# Nanobody swaps against a ClpX-type ZB domain-containing protein

Target, a ClpX-type ZB domain-containing protein: MASKRYSGICSGCGKKSDKLTPYLGMLLCEECLKEVEELGIKLAKAIGKVFGVEEERAVEIYRESVKEVTKLYEKYIVDEKKDVG

Starting nanobody (VHH): QVQLQESGGGLVQAGGSLRLSCTVSGRILSSDILGWFRQAAGKGREFVAAMDWSGGETYHTDSVKGRFTISKDSAKNTMYLQMNSLKPEDTAVYYCAHFSFGRLFAGLGGAFNWGQGTQVTVSS

Structure prediction before any mutation:
Amino acid sequence: MASKRYSGICSGCGKKSDKLTPYLGMLLCEECLKEVEELGIKLAKAIGKVFGVEEERAVEIYRESVKEVTKLYEKYIVDEKKDVG
Amino acid sequence: QVQLQESGGGLVQAGGSLRLSCTVSGRILSSDILGWFRQAAGKGREFVAAMDWSGGETYHTDSVKGRFTISKDSAKNTMYLQMNSLKPEDTAVYYCAHFSFGRLFAGLGGAFNWGQGTQVTVSS
């Protein structure tokens, strides 16, 4: 899953945590991460049905996309802070 | 912006072959999904074949299995549909389509795109 943990405020519930996981452009606690993953998996299965893609593969594609986009958001945020600072 | 352009349609006799091409302008992510759909006159648009852009898995509707093969050329940003043993029932406008979880999640626009279509007519 995610290999890094952050401290701060959960983007989902607003609670403080020292074990936040990046997910797309958010930092989420374990509970909020579970909730968004459940919704993402449902979306992946629906898109897979439209394109005739088996459920397992559709979920895999979803997860790879989340991983790639999350890395882009992390890199972009760091670069934007340097430009401002 | 992702734009799709189909080509390769035409008139062919039953039993013949055609190869459709779908050229994509714009960046395709490795985990994007591309596919072919078709729409016969007076009917809804239906799924034909799809692949993820990584090229690992391909999918075909039952009525075309063994006759149609989806493939790609990543260097040309082009997806293909090789159509063999064509039947009059395959007559339709064929559309390529693209879906990107990455574009959807990044808010970039163009997460779901259709081409303009190319006519395939199979005569007896």
């Amino acid at each position: 899953m995610a290999s890094k943990r952050y401290s701060g405020i959960c983007s989902g519930c607003g609670k403080k945590s020292d074990k936040l996981t990046p997910y797309l452009g958010m930092l989420l606690c374990e509970e909020c991460l579970k909730e968004v993953e459940e919704l993402g998996i449902k979306l992946a299965k629906a898109i897979g049905k439209v394109f005739g893609v088996e459920e397992e593969r559709a979920v895999e594609i979803y997860r790879e996309s989340v991983k790639e986009v999350t890395k882009l958001y992390e890199k972009y945020i760091v670069d934007e802070k340097k430009d401002v600072g | 912006q992702v734009q799709l352009q189909e080509s390769g349609g035409g008139l062919v006799q039953a039993g013949g072959s055609l190869r459709l091409s779908c050229t994509v302008s714009g960046r395709i992510l490795s985990s994007d999904i591309l596919g072919w759909f078709r729409q016969a006159a007076g009917k809804g648009r239906e799924f034909v074949a799809a692949m993820d852009w990584s090229g690992g898995e391909t999918y075909h509707t039952d009525s075309v299995k063994g006759r149609f093969t989806i493939s790609k050329d990543s260097a040309k940003n082009t997806m293909y549909l090789q159509m063999n043993s064509l039947k009059p029932e395959d007559t339709a406008v064929y559309y390529c389509a693209h879906f990107s979880f990455g574009r959807l999640f990044a808010g970039l626009g163009g997460a779901f795109n259709w081409g303009q279509g190319t006519q395939v007519t199979v005569s007896s």

The site is mostly helical. The target's Ile47, Phe51, Ile61 and Tyr62 offer a hydrophobic surface, with polar partners at Arg57, Ser65 and Glu68. All three nanobody CDRs make contact, as do framework residues Phe37 and Phe47. Numbering is sequential along each chain, not by an antibody scheme.

All structures and binding effects here are computed predictions, and experiments might show otherwise. Each round applies several swaps to the running best, initially the starting nanobody.

## Round 1: I33F, Y59L, F101Y

I33F, Y59L and F101Y together underperform in silico. In the starting nanobody, CDR1's Ile33 rests against the target's Phe51 and Ile61, CDR2's Tyr59 covers target residues Gly52 to Glu54, and CDR3's Phe101 sits among the target's Ala44, Ile47, Ile61 and Tyr62. The variant has no reliable pose, so its contacts are unknown. Extra bulk at 33 or a hydroxyl in the greasy surroundings of 101 could be responsible.

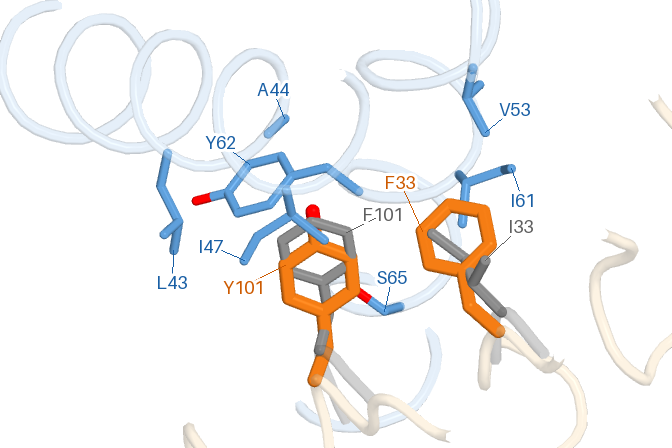
F101Y and I33F near the target's Ile47, Val53, Ile61 and Tyr62, with old side chains gray, new ones orange and target residues blue. Throughout, dashed lines are the polar contacts of just the one model drawn; the text counts only contacts that most of the models share.

## Round 2: S30T, F99H, F105L

With S30T, F99H and F105L, the design roughly ties the running best in silico and is not kept. In CDR1, Thr30 retains serine's hydrogen bond to the target's Glu68 and adds a backbone one. His99 meets the target's Ile47 and Phe51 as phenylalanine does, while the smaller Leu105 holds the target's Leu24, Leu43 and Tyr62 but loses Val66. Both CDR3 positions appear to tolerate losing phenylalanine, though gains and losses may cancel.

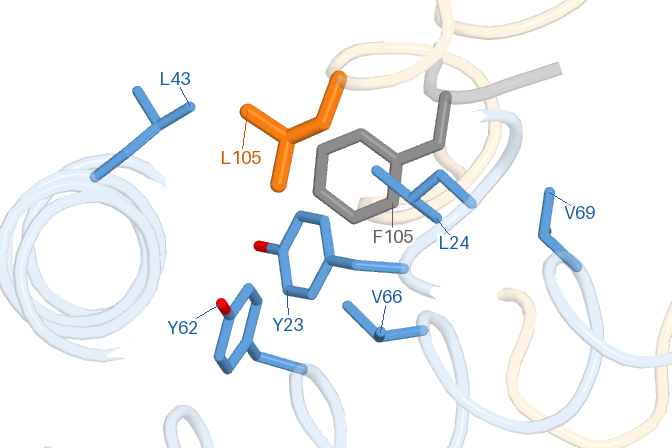
F105L with the target's Leu24, Leu43, Tyr62 and Val66.

## Round 3: S30H, G35I, D52S

The combination of S30H, G35I and D52S underperforms in silico. Before the swaps, the nanobody's Ser30 hydrogen-bonds to the target's Glu68, Gly35 grazes its Phe51, and CDR2's Asp52 forms a salt bridge with its Arg57. No dependable pose emerges afterwards. Serine cannot supply the bridge's negative charge, and isoleucine may crowd the space that glycine leaves open.

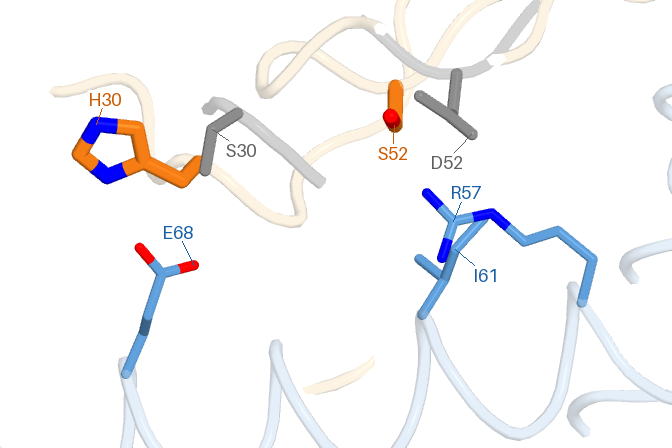
S30H and D52S with the target's Arg57, Ile61 and Glu68.

## Round 4: D52S, E57D, Y59A

Three CDR2 swaps, D52S, E57D and Y59A, underperform in silico. They remove the charge at 52, shorten the nanobody's Glu57, which lies against the target's Arg57, and strip the ring from Tyr59. The variant cannot be placed with confidence. Losing both the salt bridge and the cover over the target's Gly52 and Val53 plausibly leaves this loop little to hold.

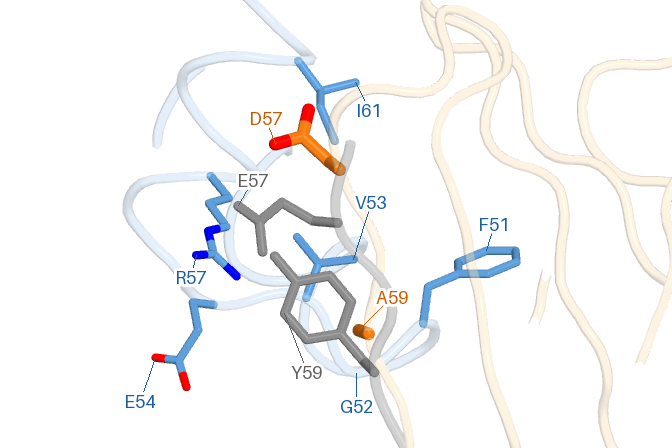
Y59A and E57D beside the target's Gly52, Val53, Glu54 and Arg57.

## Round 5: S30R, I33R, F105M

Introducing S30R, I33R and F105M gives a design that underperforms in silico. Its binding mode is uncertain. Arginine at 30 could in principle pair with the target's Glu68, and methionine keeps 105 hydrophobic. The likelier suspect is Arg33, which puts a charge where isoleucine meets the target's nonpolar Phe51 and Ile61.

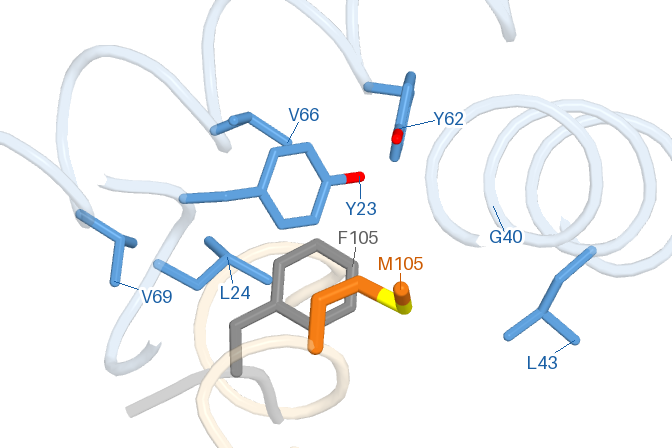
F105M among the target's Leu24, Leu43, Tyr62 and Val66.

## Round 6: D52Q, F101L, A106F

D52Q, F101L and A106F also underperform in silico, leaving the starting nanobody as the running best. Glutamine neutralizes the partner of the target's Arg57, and leucine shrinks the side chain at 101. Phenylalanine adds bulk at CDR3's Ala106, whose backbone hydrogen-bonds to the target's Tyr73. Without a trustworthy pose, these effects cannot be separated.

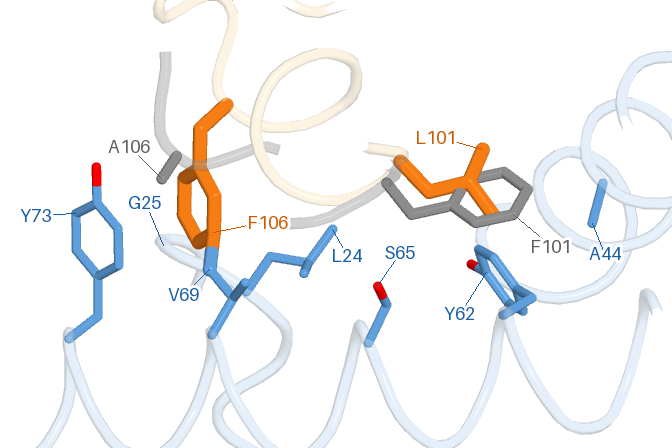
F101L and A106F with the target's Leu24, Ala44, Tyr62 and Tyr73.

## Round 7: D52E, F99N, F112I

The design carrying D52E, F99N and F112I outperforms the running best in silico and replaces it. Glu52 keeps the salt bridge to the target's Arg57 and the contact with its Ile61. In CDR3, Asn99 still touches the target's Ile47 and Phe51, and Ile112 still touches Phe51.

Elsewhere, the nanobody's Gly102 gains a backbone hydrogen bond to the target's Ser65, and Tyr59 loses the target's Glu54. Smaller side chains may let CDR3 settle differently, but both changes also appear in round 2, so the contacts do not fully explain the gain.

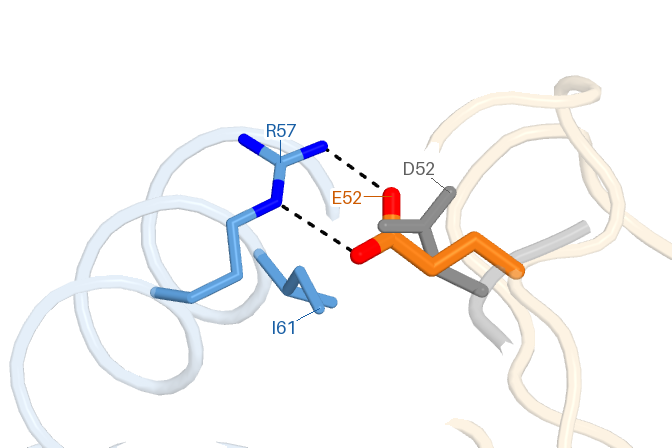
D52E with the target's Arg57 and Ile61.

## Round 8: L34A, Y59W, I112D

L34A, Y59W and I112D underperform in silico by a wide margin. In the running best, CDR1's Leu34 only brushes the target's Phe51, Ile112 leans on it, and Tyr59 lies over the target's Gly52 and Val53. The variant lacks a credible pose. Aspartate is a poor match for a nonpolar ring, tryptophan may be too large, and trimming Leu34 might unsettle the nanobody's own core.

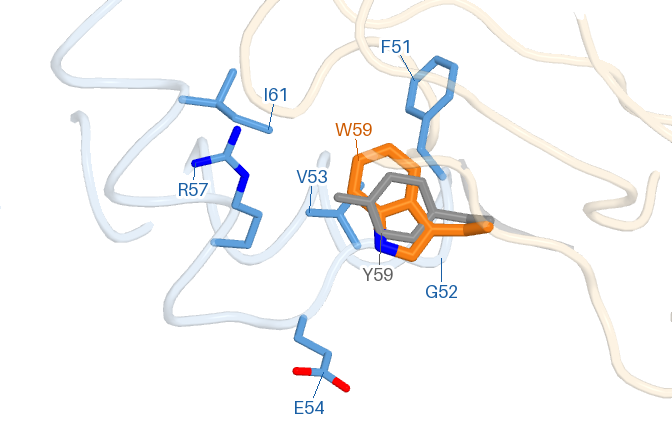
Y59W, laid onto the earlier design's pose, near the target's Gly52, Val53 and Glu54.

## Round 9: L34T, F101V, I112N

After L34T, F101V and I112N, the design heavily underperforms in silico. Its placement is unresolved. Short, branched valine probably cannot span the target's surface from Ala44 to Tyr62 as Phe101 does. As in round 8, the nanobody's positions 34 and 112 both lose large hydrophobic side chains, so either could contribute.

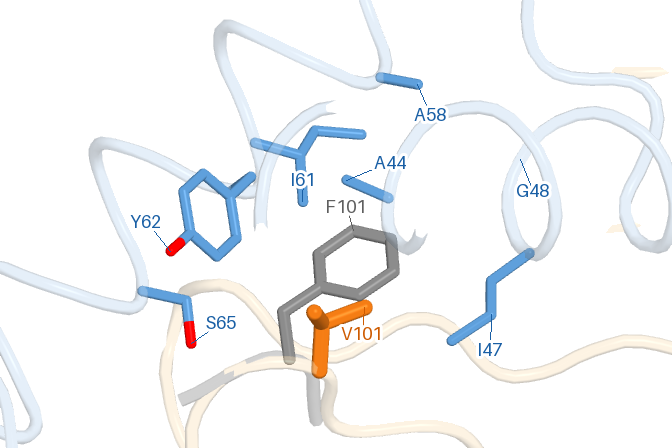
F101V with the target's Ala44, Ile47, Ile61 and Tyr62.

## Round 10: S31Y, I33A, L108M

Together, S31Y, I33A and L108M markedly underperform in silico. CDR1's Ser31 sits against the target's Glu64 and Ser65 and hydrogen-bonds to its Ser65 and Glu68, a snug setting that tyrosine may not fit. Alanine at 33 likely leaves a gap beside the target's Phe51. Methionine is a milder change for CDR3's Leu108, which touches the target's Tyr73. No firm pose is available to check these ideas.

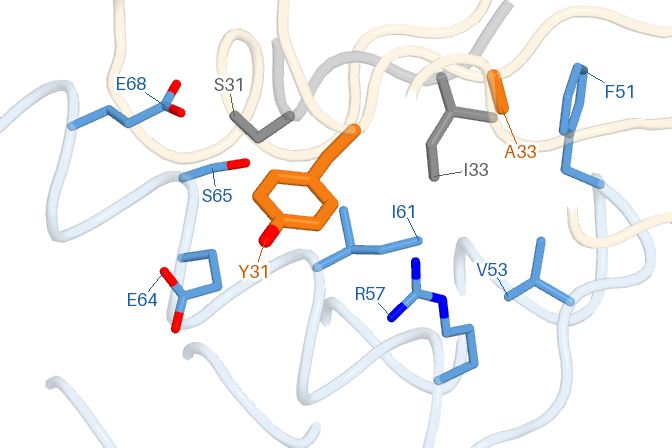
S31Y and I33A with the target's Phe51, Ile61, Glu64, Ser65 and Glu68.

## Round 11: E57T, G102V

The pair E57T and G102V underperforms in silico. The nanobody's Glu57 only skims the target's Arg57, and threonine makes no lasting contact. Val102 reaches the target's Leu24 and Val69, but glycine's backbone hydrogen bond to the target's Ser65 disappears. The new hydrophobic contacts may not repay the loss of that bond, of glycine's flexibility or of the charge at 57.

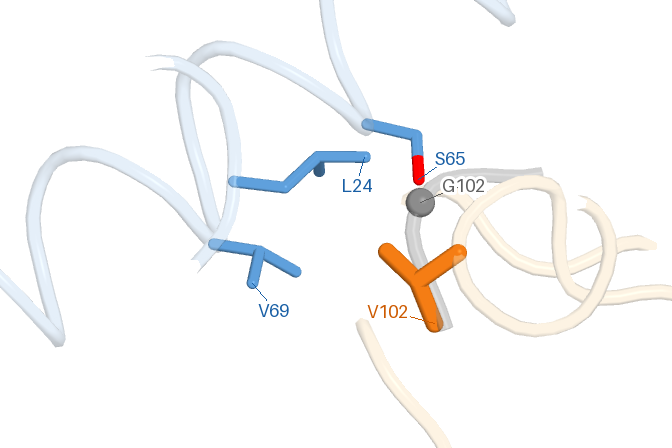
G102V with the target's Leu24, Ser65 and Val69.

## Round 12: I33A, E52D, G102E

With I33A, E52D and G102E, the nanobody underperforms badly in silico. It has no well-defined pose. Aspartate at 52 already bridges to the target's Arg57 in the starting design, so suspicion falls more on the shortened side chain at 33 and on Glu102, which could bring a charge near the target's Leu24 and Val69.

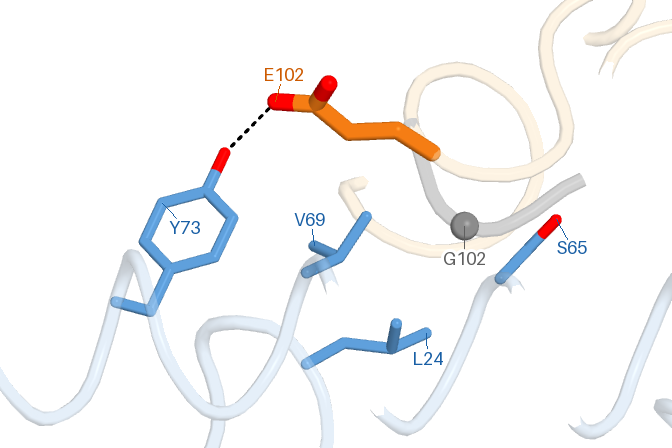
G102E near the target's Leu24, Ser65, Val69 and Tyr73.

## Round 13: S31T, I33L, F105L

S31T, I33L and F105L outperform the round 7 design in silico and all carry forward. Thr31 stays against the target's Glu64 and Ser65 and keeps its hydrogen bonds to Glu68, though not the one to Ser65. Leu33 retains the target's Phe51 and trades Ile61 for Val53. Leu105 keeps the target's Leu43, exchanging Leu24 and Gly40 for Tyr62.

Each swap preserves polarity while changing shape, which suggests a better fit. F105L is also part of round 2's tie, and no swap can be credited alone.

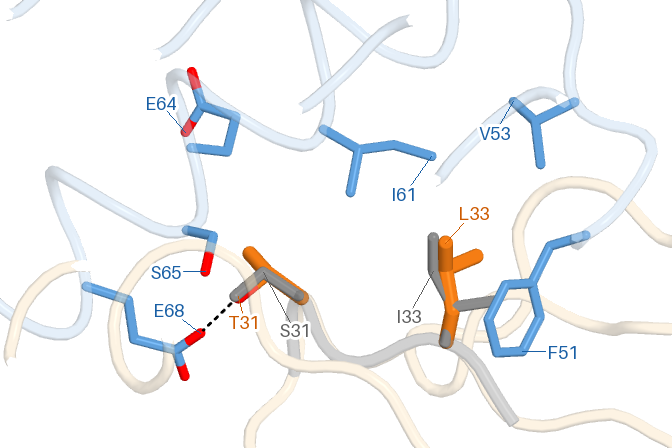
S31T and I33L with the target's Phe51, Val53, Ile61, Ser65 and Glu68.

## Round 14: G102A, A111G

Two CDR3 swaps, G102A and A111G, strongly underperform in silico. Ala102 keeps the backbone hydrogen bond to the target's Ser65 and adds contact with its Val69, while Gly111 loses alanine's faint touch on the target's Ile47. Between them, the nanobody's Ala106 and Leu108 both let go of the target's Tyr73, and Ala106 also leaves its Leu24. Moving a glycine may reshape the loop, at a cost that new contacts elsewhere do not cover.

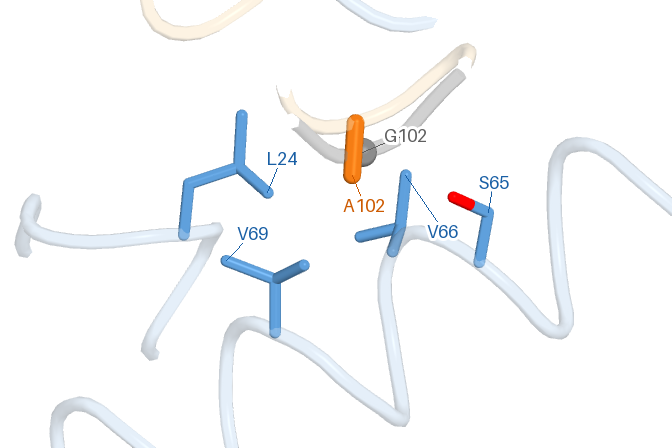
G102A with the target's Leu24, Ser65, Val66 and Val69.

## Round 15: N99I, G102A

Pairing N99I with G102A yields a design that sharply underperforms in silico. No convincing pose is found. Isoleucine looks suited to the target's Ile47 and Phe51, which Asn99 touches, but its early branching might distort CDR3. Alanine at 102 is shared with round 14, which casts suspicion on it without isolating it.

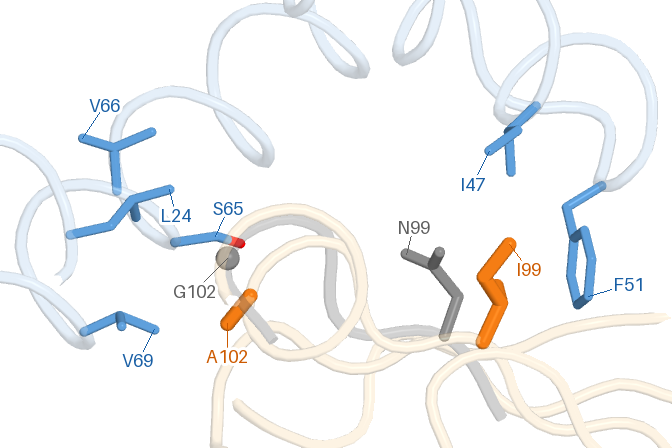
G102A and N99I with the target's Ile47, Phe51, Ser65 and Val69.

## Round 16: G56R, F101M

G56R with F101M outperforms the running best in silico, and both are kept. Met101 touches the target's Ala44, Ile47, Ile61 and Tyr62 as phenylalanine does, although the backbone hydrogen bond from 101 to the target's Ser65 is lost. Its long, flexible chain may mould well to this surface.

In CDR2, Gly56 has no stable contact, whereas Arg56 lies against the target's Arg57. These like charges should repel, so its contribution is unclear. Elsewhere, the nanobody's Thr31 gains a hydrogen bond to the target's Ser65, Arg103 reaches its Val69, and Leu105 reaches its Gly40.

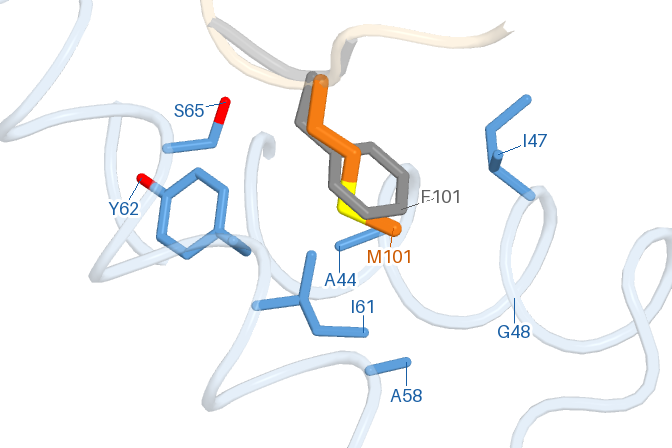
F101M among the target's Ala44, Ile47, Ile61 and Tyr62.

## The resulting design

The overall best comes from round 16 and carries S31T, I33L, D52E, G56R, F99N, F101M, F105L and F112I. It far outperforms the start in silico, with moderate confidence in its predicted interface.

Final sequence: QVQLQESGGGLVQAGGSLRLSCTVSGRILSTDLLGWFRQAAGKGREFVAAMEWSGRETYHTDSVKGRFTISKDSAKNTMYLQMNSLKPEDTAVYYCAHNSMGRLLAGLGGAINWGQGTQVTVSS

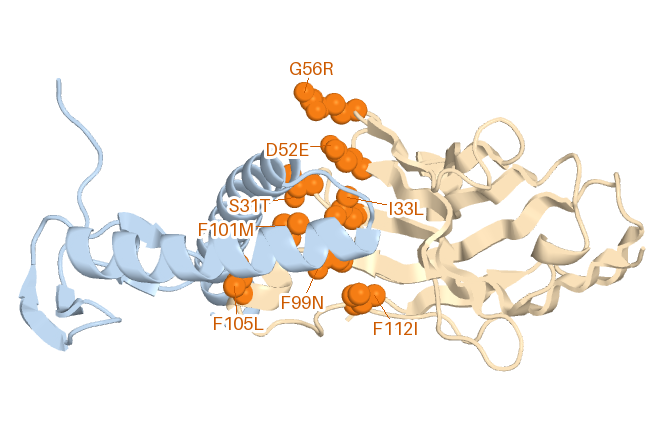
The whole final complex, with the target pale blue, the nanobody pale orange and side chains that differ from the start as orange spheres.

## What the predictions favor

The predictions favor surrounding the target's Phe51 with mostly nonpolar side chains: the nanobody's Leu33, Phe37, Phe47, Ala50, Ala97 and Ile112, along with the compact, polar Asn99. Methionine at 101 and leucine at 105 cover the hydrophobic surface around the target's Leu43, Ile47 and Tyr62. Ala106 and Leu108 extend the interface to its Tyr73, and Tyr59 covers its Gly52 and Val53.

The favored polar contacts are an acid at 52 facing the target's Arg57, a small hydroxyl side chain at 31 beside its Ser65 and Glu68, and glycine at 102 with a backbone bond to Ser65.

Designs fare worse when they neutralize 52, replace Gly102 or Tyr59, shrink Leu34, or make 112 polar. The same holds for alanine, phenylalanine or arginine at 33, and for tyrosine, leucine or valine at 101. Every swap is tested alongside others, so these are patterns to heed, and their individual effects remain inferred.